Changing a minibinder against a fly RPAP2 homolog

Target, the RNA polymerase II subunit B1 CTD phosphatase RPAP2 homolog from Diptera, possibly a single domain: MEPRARSKSPKPKSPKSKRAAIMRQLRKMNEEQLRAAILKKKECNAKAAKIVEKLLDPIEDEKDLLKVLPDINQEHYQDIVEERAIMKICGFPLCKEQLGEIPKQKYHISSSSTKIYDLTERKHFCSGKCFKSSNYLKMQLLTSPLWLRDQEEIPEFKLLSLN

Starting binder, 75 residues: MERRRGGMSREERKEEILDAIMGMMSFLFSELEDIIKAEKKSKDERSKIELRKMRRKLPDLLDKLLNMYEAVEEQ

Predicted complex (target, then binder):
């Protein structure tokens, strides 16, 4: 039986065809990178949403609170504060106190200074202590996009000591 | 309904915008990687400070581009 001859390799591509193939490969690489970014963003947003939901209920362990902070932004934290206030509990996630009657006015003018205070944020907390503690924590949150935080150094988050 | 005027159709314009956004994101990802690498290798404190400033701004731009891509694609 005679050995069967193998087919020859494909024809060399023209310079224009070779350039078009290179551009198509570049576009494919860009599409893959984009799809990975979209998926990562979706995953990070879903994780953040679960954290927000968890922190609507009182959390007892400080370590459990601090552990989830790298995975949320200041907007998520503000959502937690506001949703807790709607439920008539103190906006600070470690606090179990119920909110009393909330002042209806939005602004306050201090008699000892010419400053105008926005009472909207203070109304979310049971006390000035919780307001200060919450703001101290919120300001430590990273402002970078969640889906890019793998490339960042995560700070050690600290709770305000009020002694 | 918008008519074509010797140029690109609406669908062709949308695709070109998406391609442009995708290309800009790829470029910025590469720049971010280069900046992170340069920051780690730098021995000059002033250079590190400038690289960290750029490192903080590029992620915000990437996020904006991704949001724009999603918004255009949805149309």
């Amino acid at each position: 039986m005679e050995p069967r001859a193998r087919s020859k390799s494909p024809k060399p591509k023209s310079p224009k065809s070779k350039r078009a193939a290179i551009m198509r490969q570049l576009r494919k690489m860009n599409e893959e990178q984009l799809r990975a970014a979209i998926l990562k963003k979706k995953e990070c947003n879903a994780k953040a949403a679960k954290i927000v939901e968890k922190l609507l209920d009182p959390i007892e362990d400080e370590k459990d609170l601090l552990k989830v902070l790298p995975d949320i932004n200041q907007e998520h934290y503000q959502d937690i504060v506001e949703e807790r206030a709607i439920m008539k509990i103190c906006g600070f996630p470690l606090c179990k106190e119920q909110l009393g009657e909330i002042p209806k006015q939005k602004y306050h003018i201090s008699s000892s200074s010419t400053k105008i205070y926005d009472l909207t944020e203070r109304k979310h907390f049971c006390s000035g202590k919780c307001f200060k503690s919450s703001n101290y924590l919120k300001m430590q949150l990273l402002t970078s996009p969640l889906w890019l935080r793998d490339q960042e150094e995560i700070p050690e988050f600290k709770l305000l000591s009020l002694n | 309904m918008e008519r074509r005027r010797g140029g690109m159709s609406r669908e062709e314009r949308k695709e070109e915008i998406l391609d442009a956004i995708m290309g800009m994101m790829s470029f910025l990802f590469s720049e971010l990687e280069d900046i992170i690498k340069a920051e780690k290798k730098s021995k000059d404190e002033r250079s590190k400070i400038e690289l960290r400033k750029m490192r903080r701004k590029l992620p915000d731009l990437l996020d904006k581009l991704l949001n724009m891509y999603e918004a255009v694609e949805e149309q």

Two binder helices meet a site with two parts: a helical stretch of the target from Arg27 to Lys41, and a patch around its Pro145, Trp147, Leu148 and Gln151. All structures and binding outcomes here are computed, and none has been checked by experiment. Each mutant is made from, and compared with, the template, meaning the best binder so far.

Q: Phe29, in the binder's first helix, rests against target Gln33 and Trp147. Does F29Y reduce predicted affinity?

A: Yes, it seems to decrease. Tyr29 keeps Gln33, reaches Leu148 and hydrogen-bonds to Gln151, while binder Asp63 pairs with target Lys41. These gains apparently do not repay the lost packing on Trp147.

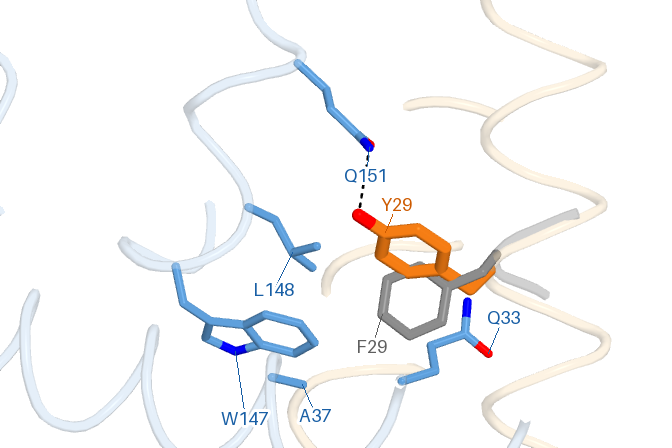
F29Y near target Gln33, Trp147, Leu148 and Gln151, with the old side chain gray, the new one orange and target residues blue. In every panel, a dashed line is a polar contact in that particular model; only those that persist from model to model count as bonds in the text.

Q: Asn67, in the second helix, hydrogen-bonds to target Lys41. Should I expect N67L to leave binding intact, or alter it?

A: Expect it to alter for the worse. Leu67 only grazes Lys41, and a hydrophobic side chain probably makes a poor neighbor for that charge.

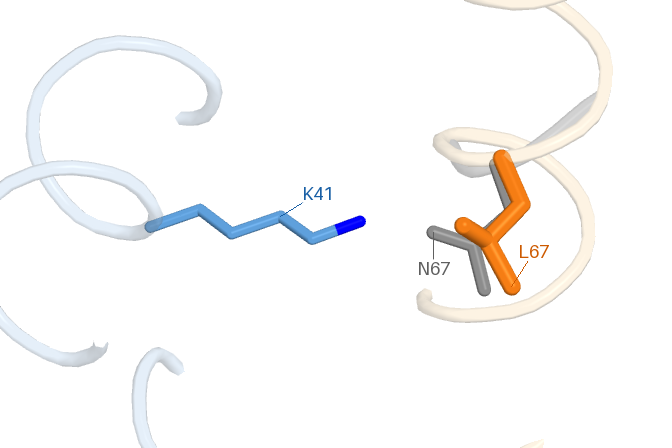
N67L beside target Lys41.

Q: Met22 lies against target Asn30, Glu31 and Leu34, and Tyr69 against Leu34. Does the M22L, Y69M mutant retain, exceed or fall short of the template's predicted binding?

A: It falls far short, with no reliable bound arrangement. Both changes may disturb the cover over Leu34, but their effects cannot be separated.

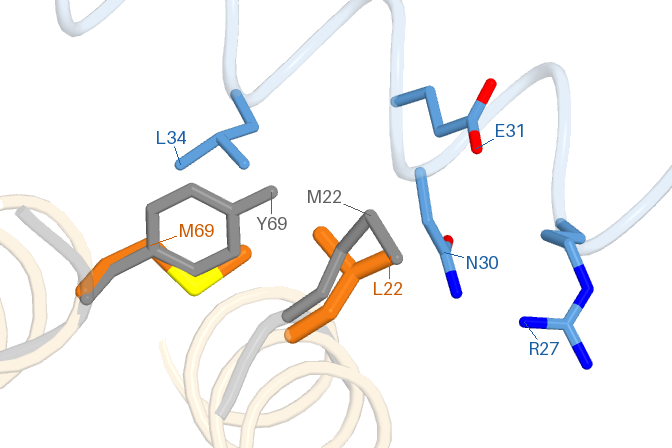
M22L and Y69M laid onto the template's pose, near target Asn30, Glu31 and Leu34.

Q: Glu70, in the second helix, forms a salt bridge with target Lys41. Is E70R predicted to bind more strongly?

A: No, far more weakly, and its placement becomes uncertain. Reversing the charge likely turns attraction to Lys41 into repulsion.

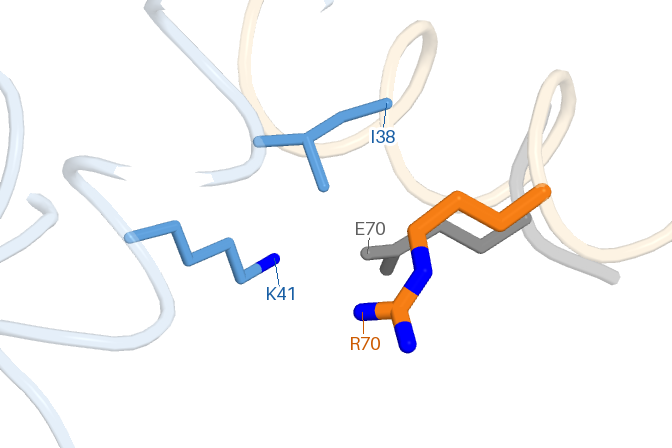
E70R near target Ile38 and Lys41.

Q: Ser26, in the first helix, hydrogen-bonds to target Asn30 and Gln33. Does S26Q reduce predicted affinity?

A: Yes, it seems to drop sharply. Gln26 still bonds to Gln33 but only packs against Asn30. Binder Phe29 trades Gln33 for Leu148, and Asp63 replaces Glu70 as the partner of target Lys41. The longer side chain may be pushing the interface out of position.

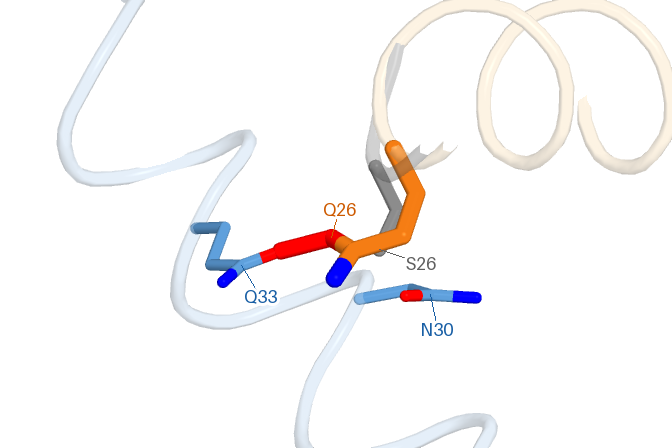
S26Q with target Asn30 and Gln33.

Q: Gly23 just brushes target Asn30, while Asp63 sits on Pro145 and hydrogen-bonds to Trp147. Should I expect G23N with D63N to leave binding intact, or alter it?

A: Expect it to alter for the better, and this mutant becomes the template. Asn23 and Asn63 make the same contacts as their predecessors, and binder Ser26 loses its bond to Gln33. The contacts do not explain the gain, and neither change can be credited alone.

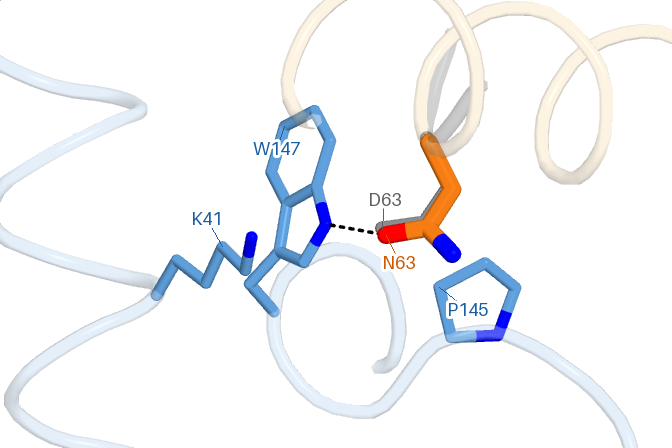
D63N with target Lys41, Pro145 and Trp147.

Q: Tyr69 now covers target Leu34 and Ile38, and Glu70 pairs with Lys41. Does the Y69F, E70P mutant retain, exceed or fall short of the template's predicted binding?

A: It falls well short, and no convincing complex emerges. Proline removes the charge and probably distorts the helix, so the loss of tyrosine's hydroxyl cannot be judged separately.

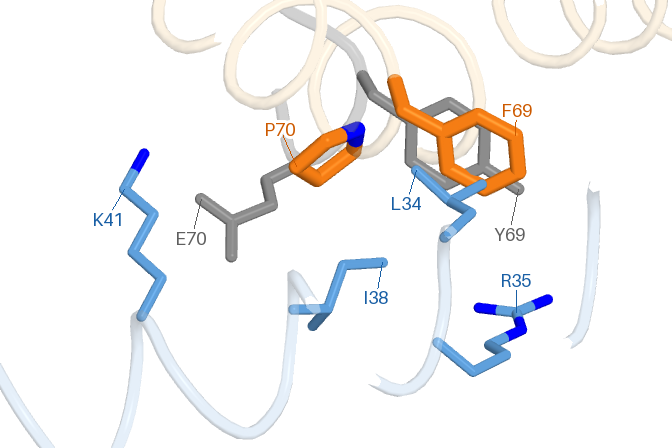
Y69F and E70P near target Leu34, Ile38 and Lys41.

Q: Leu62, in the second helix, nestles against target Trp147 and Leu148, and Glu70 pairs with Lys41. Is L62K with E70R predicted to bind more strongly?

A: No, much more weakly, with no dependable placement. Lysine plausibly suits this hydrophobic patch badly, but E70R was very damaging alone and could account for the result.

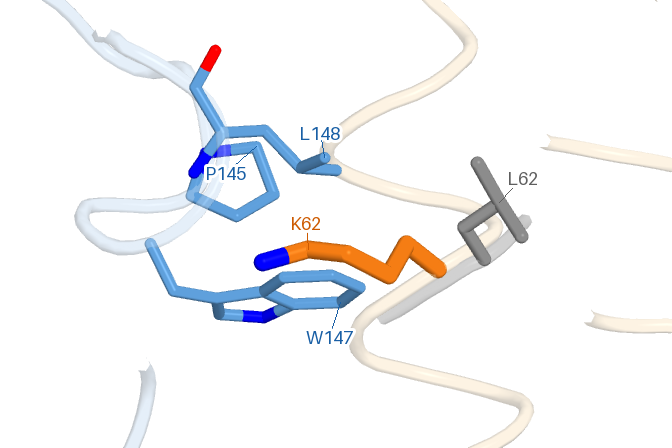
L62K laid onto the template's pose, near target Pro145, Trp147 and Leu148.

Q: Asn63 lies on target Pro145 and hydrogen-bonds to Trp147. Does N63W reduce predicted affinity?

A: Yes, it seems to fall steeply, leaving the bound arrangement in doubt. Tryptophan is probably too bulky here and lacks the side-chain oxygen with which aspartate or asparagine can accept a hydrogen bond.

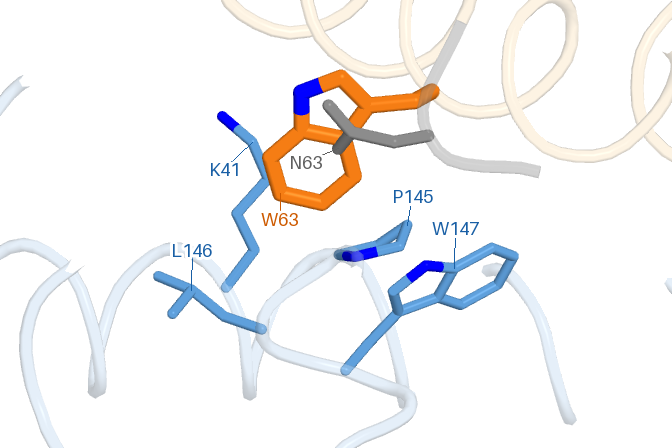
N63W near target Lys41, Pro145 and Trp147.

Q: Asp19, in the first helix, initially pairs with target Arg27 but has no consistent contact in this template. Should I expect D19E to leave binding intact, or alter it?

A: Expect it to stay intact, and the template stands. Glu19 forms a salt bridge with Arg27, and binder Glu73 another with target Arg35. Exposed charge pairs may add little because water competes for them.

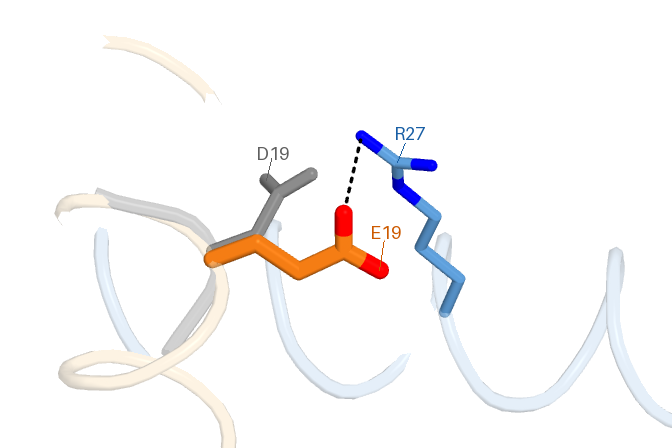
D19E with target Arg27.

Q: Ser26 touches and hydrogen-bonds to target Asn30. Does S26G retain, exceed or fall short of the template's predicted binding?

A: It exceeds it and is carried forward. Gly26 only skims Asn30 and Gln33, and binder Leu66 loses a contact with target Ile38. Taken with S26Q, this suggests a tight spot where room matters more than a hydrogen bond.

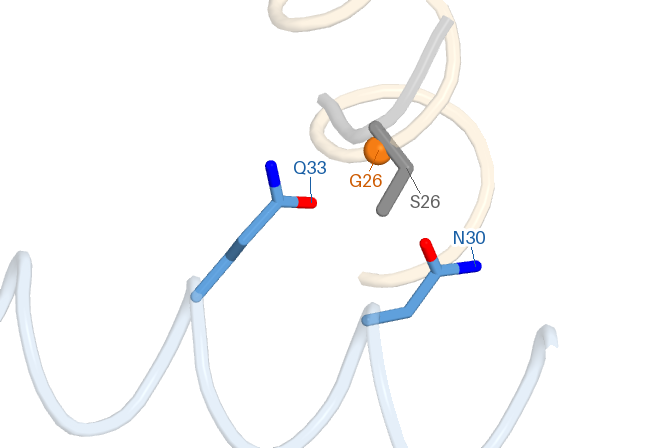
S26G beside target Asn30 and Gln33.

Q: Arg13, in the first helix, makes no lasting contact with the target. Is R13K predicted to bind more strongly?

A: No, it appears comparable and is not kept. Lys13 preserves the charge and likewise stays clear of the target.

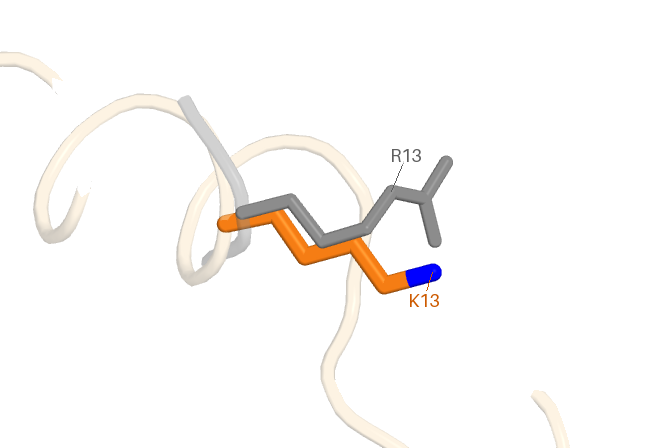
R13K, with no target residue close enough to draw.

Q: Ile36, in the first helix, lightly touches target Gln151. Does I36V reduce predicted affinity?

A: No, it seems steady, and the template stays. The shorter valine loses that contact, which apparently contributes little.

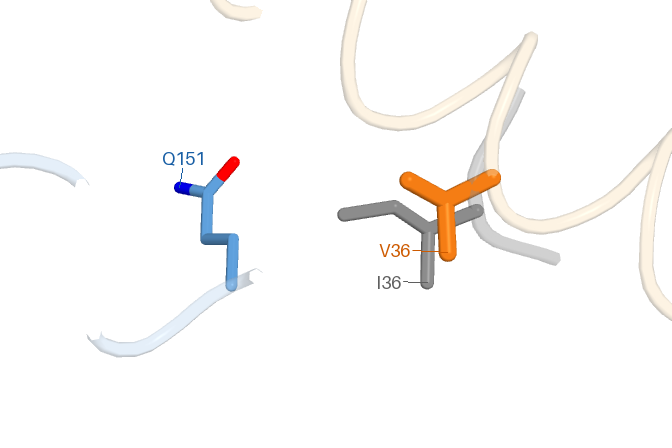
I36V near target Gln151.

Q: Ser42, in a binder loop, has no regular partner on the target. Should I expect S42T to leave binding intact, or alter it?

A: Expect it to remain intact, with no new template. Thr42 finds no partner either, so its extra methyl group probably goes unnoticed.

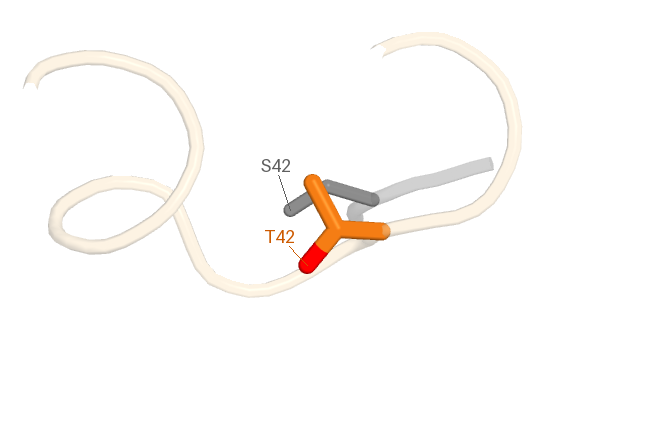
S42T, with no target residue near enough to show.

Q: Leu66, in the second helix, packs among target Ala37, Lys41 and Trp147. Does L66K retain, exceed or fall short of the template's predicted binding?

A: It falls far short, with no trustworthy placement. Lysine likely buries a charge where the two parts of the site meet, beside the already positive Lys41.

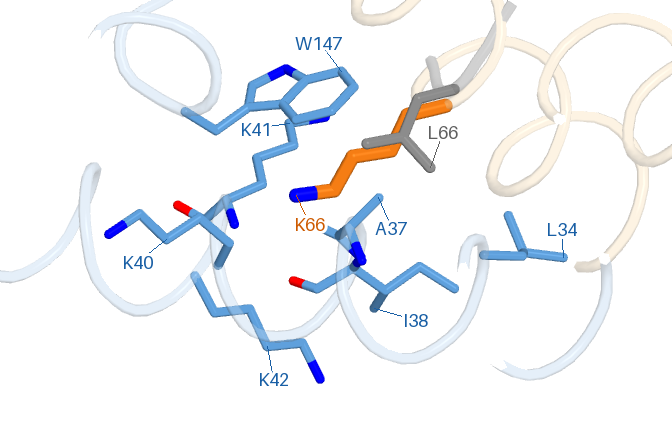
L66K laid onto the template's pose, near target Ala37, Lys41 and Trp147.

Q: Pro59, in the second helix, rests on target Pro145 and Leu148. Is P59F predicted to bind more strongly?

A: Yes, it appears to, and it becomes the template. Phe59 keeps both contacts and extends to Gln151 and Glu152. Binder Arg55 exchanges a bond to the backbone of Gln151 for a salt bridge with Glu152, Arg56 bonds to target Thr143, and Leu62 leaves Leu148. The ring probably fills the space better, and removing proline may also steady the helix.

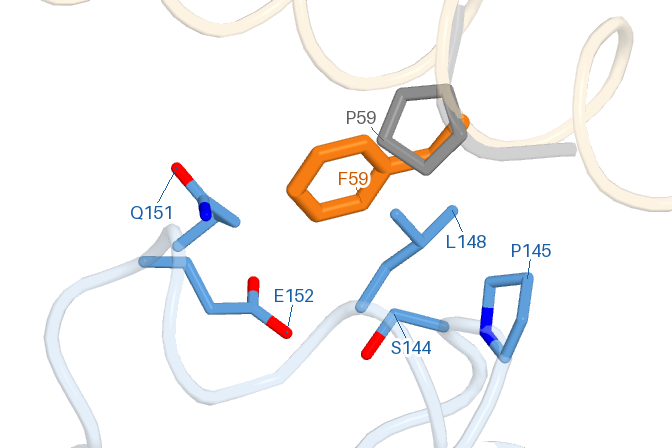
P59F with target Pro145, Leu148, Gln151 and Glu152.

Q: Asn67 still hydrogen-bonds to target Lys41. Does N67S reduce predicted affinity?

A: No, it seems to hold, and the template is unchanged. Ser67 hardly reaches Lys41, while binder Arg56 now packs against target Thr143. The bond looks dispensable here, so leucine's earlier cost may reflect its hydrophobic bulk, although the templates differ.

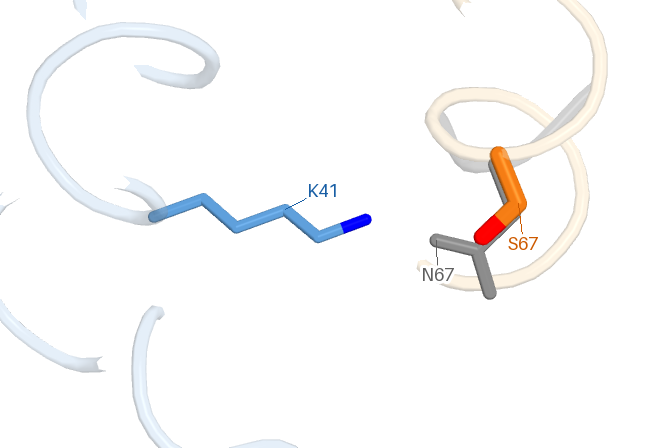
N67S beside target Lys41.

Q: Arg52, in the second helix, makes glancing contact with target Glu153. Should I expect R52A to leave binding intact, or alter it?

A: Expect it to stay intact, and the change is not adopted. Ala52 has no steady contact, and binder Arg55 loses its packing on target Glu152 but keeps the salt bridge. Arg52 seems peripheral.

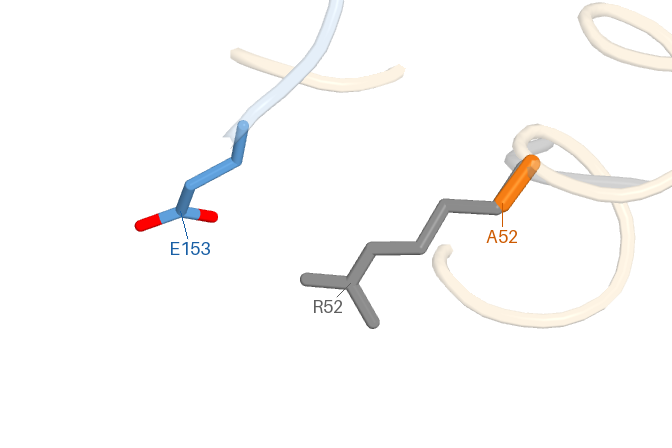
R52A near target Glu153.

The best design overall carries G23N, S26G, P59F and D63N. Its interface is modelled with confidence, and it is predicted to bind far better than the starting binder.

Final binder: MERRRGGMSREERKEEILDAIMNMMGFLFSELEDIIKAEKKSKDERSKIELRKMRRKLFDLLNKLLNMYEAVEEQ

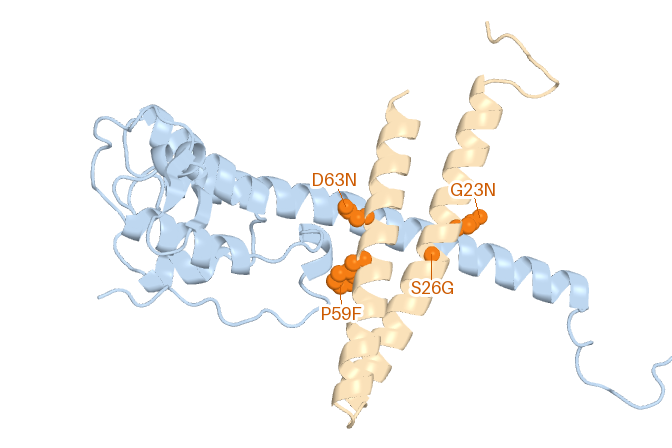
The final complex, with the target pale blue, the binder pale orange and side chains that differ from the start as orange spheres.

The predictions favor a hydrophobic center: binder Phe29, Leu62 and Leu66 against target Trp147, and a large ring at 59 across Pro145 and Leu148. Met22 and Tyr69 cover target Leu34, though neither they nor Leu62 were changed alone. Around this center, the predictions favor an acid at 70 for target Lys41, glycine at 26, a compact hydrogen-bond acceptor at 63 for Trp147 and a small polar residue at 67. In the final model, binder Asn23 also bonds to target Asn30, and Arg55 and Arg56 hold the loop at Glu152 and Thr143. Binder positions 13, 19, 36, 42 and 52 tolerate the changes tried. The features to avoid are positive charge at 66 or 70, bulk at 26 or 63, a hydroxyl on the ring at 29 and leucine at 67.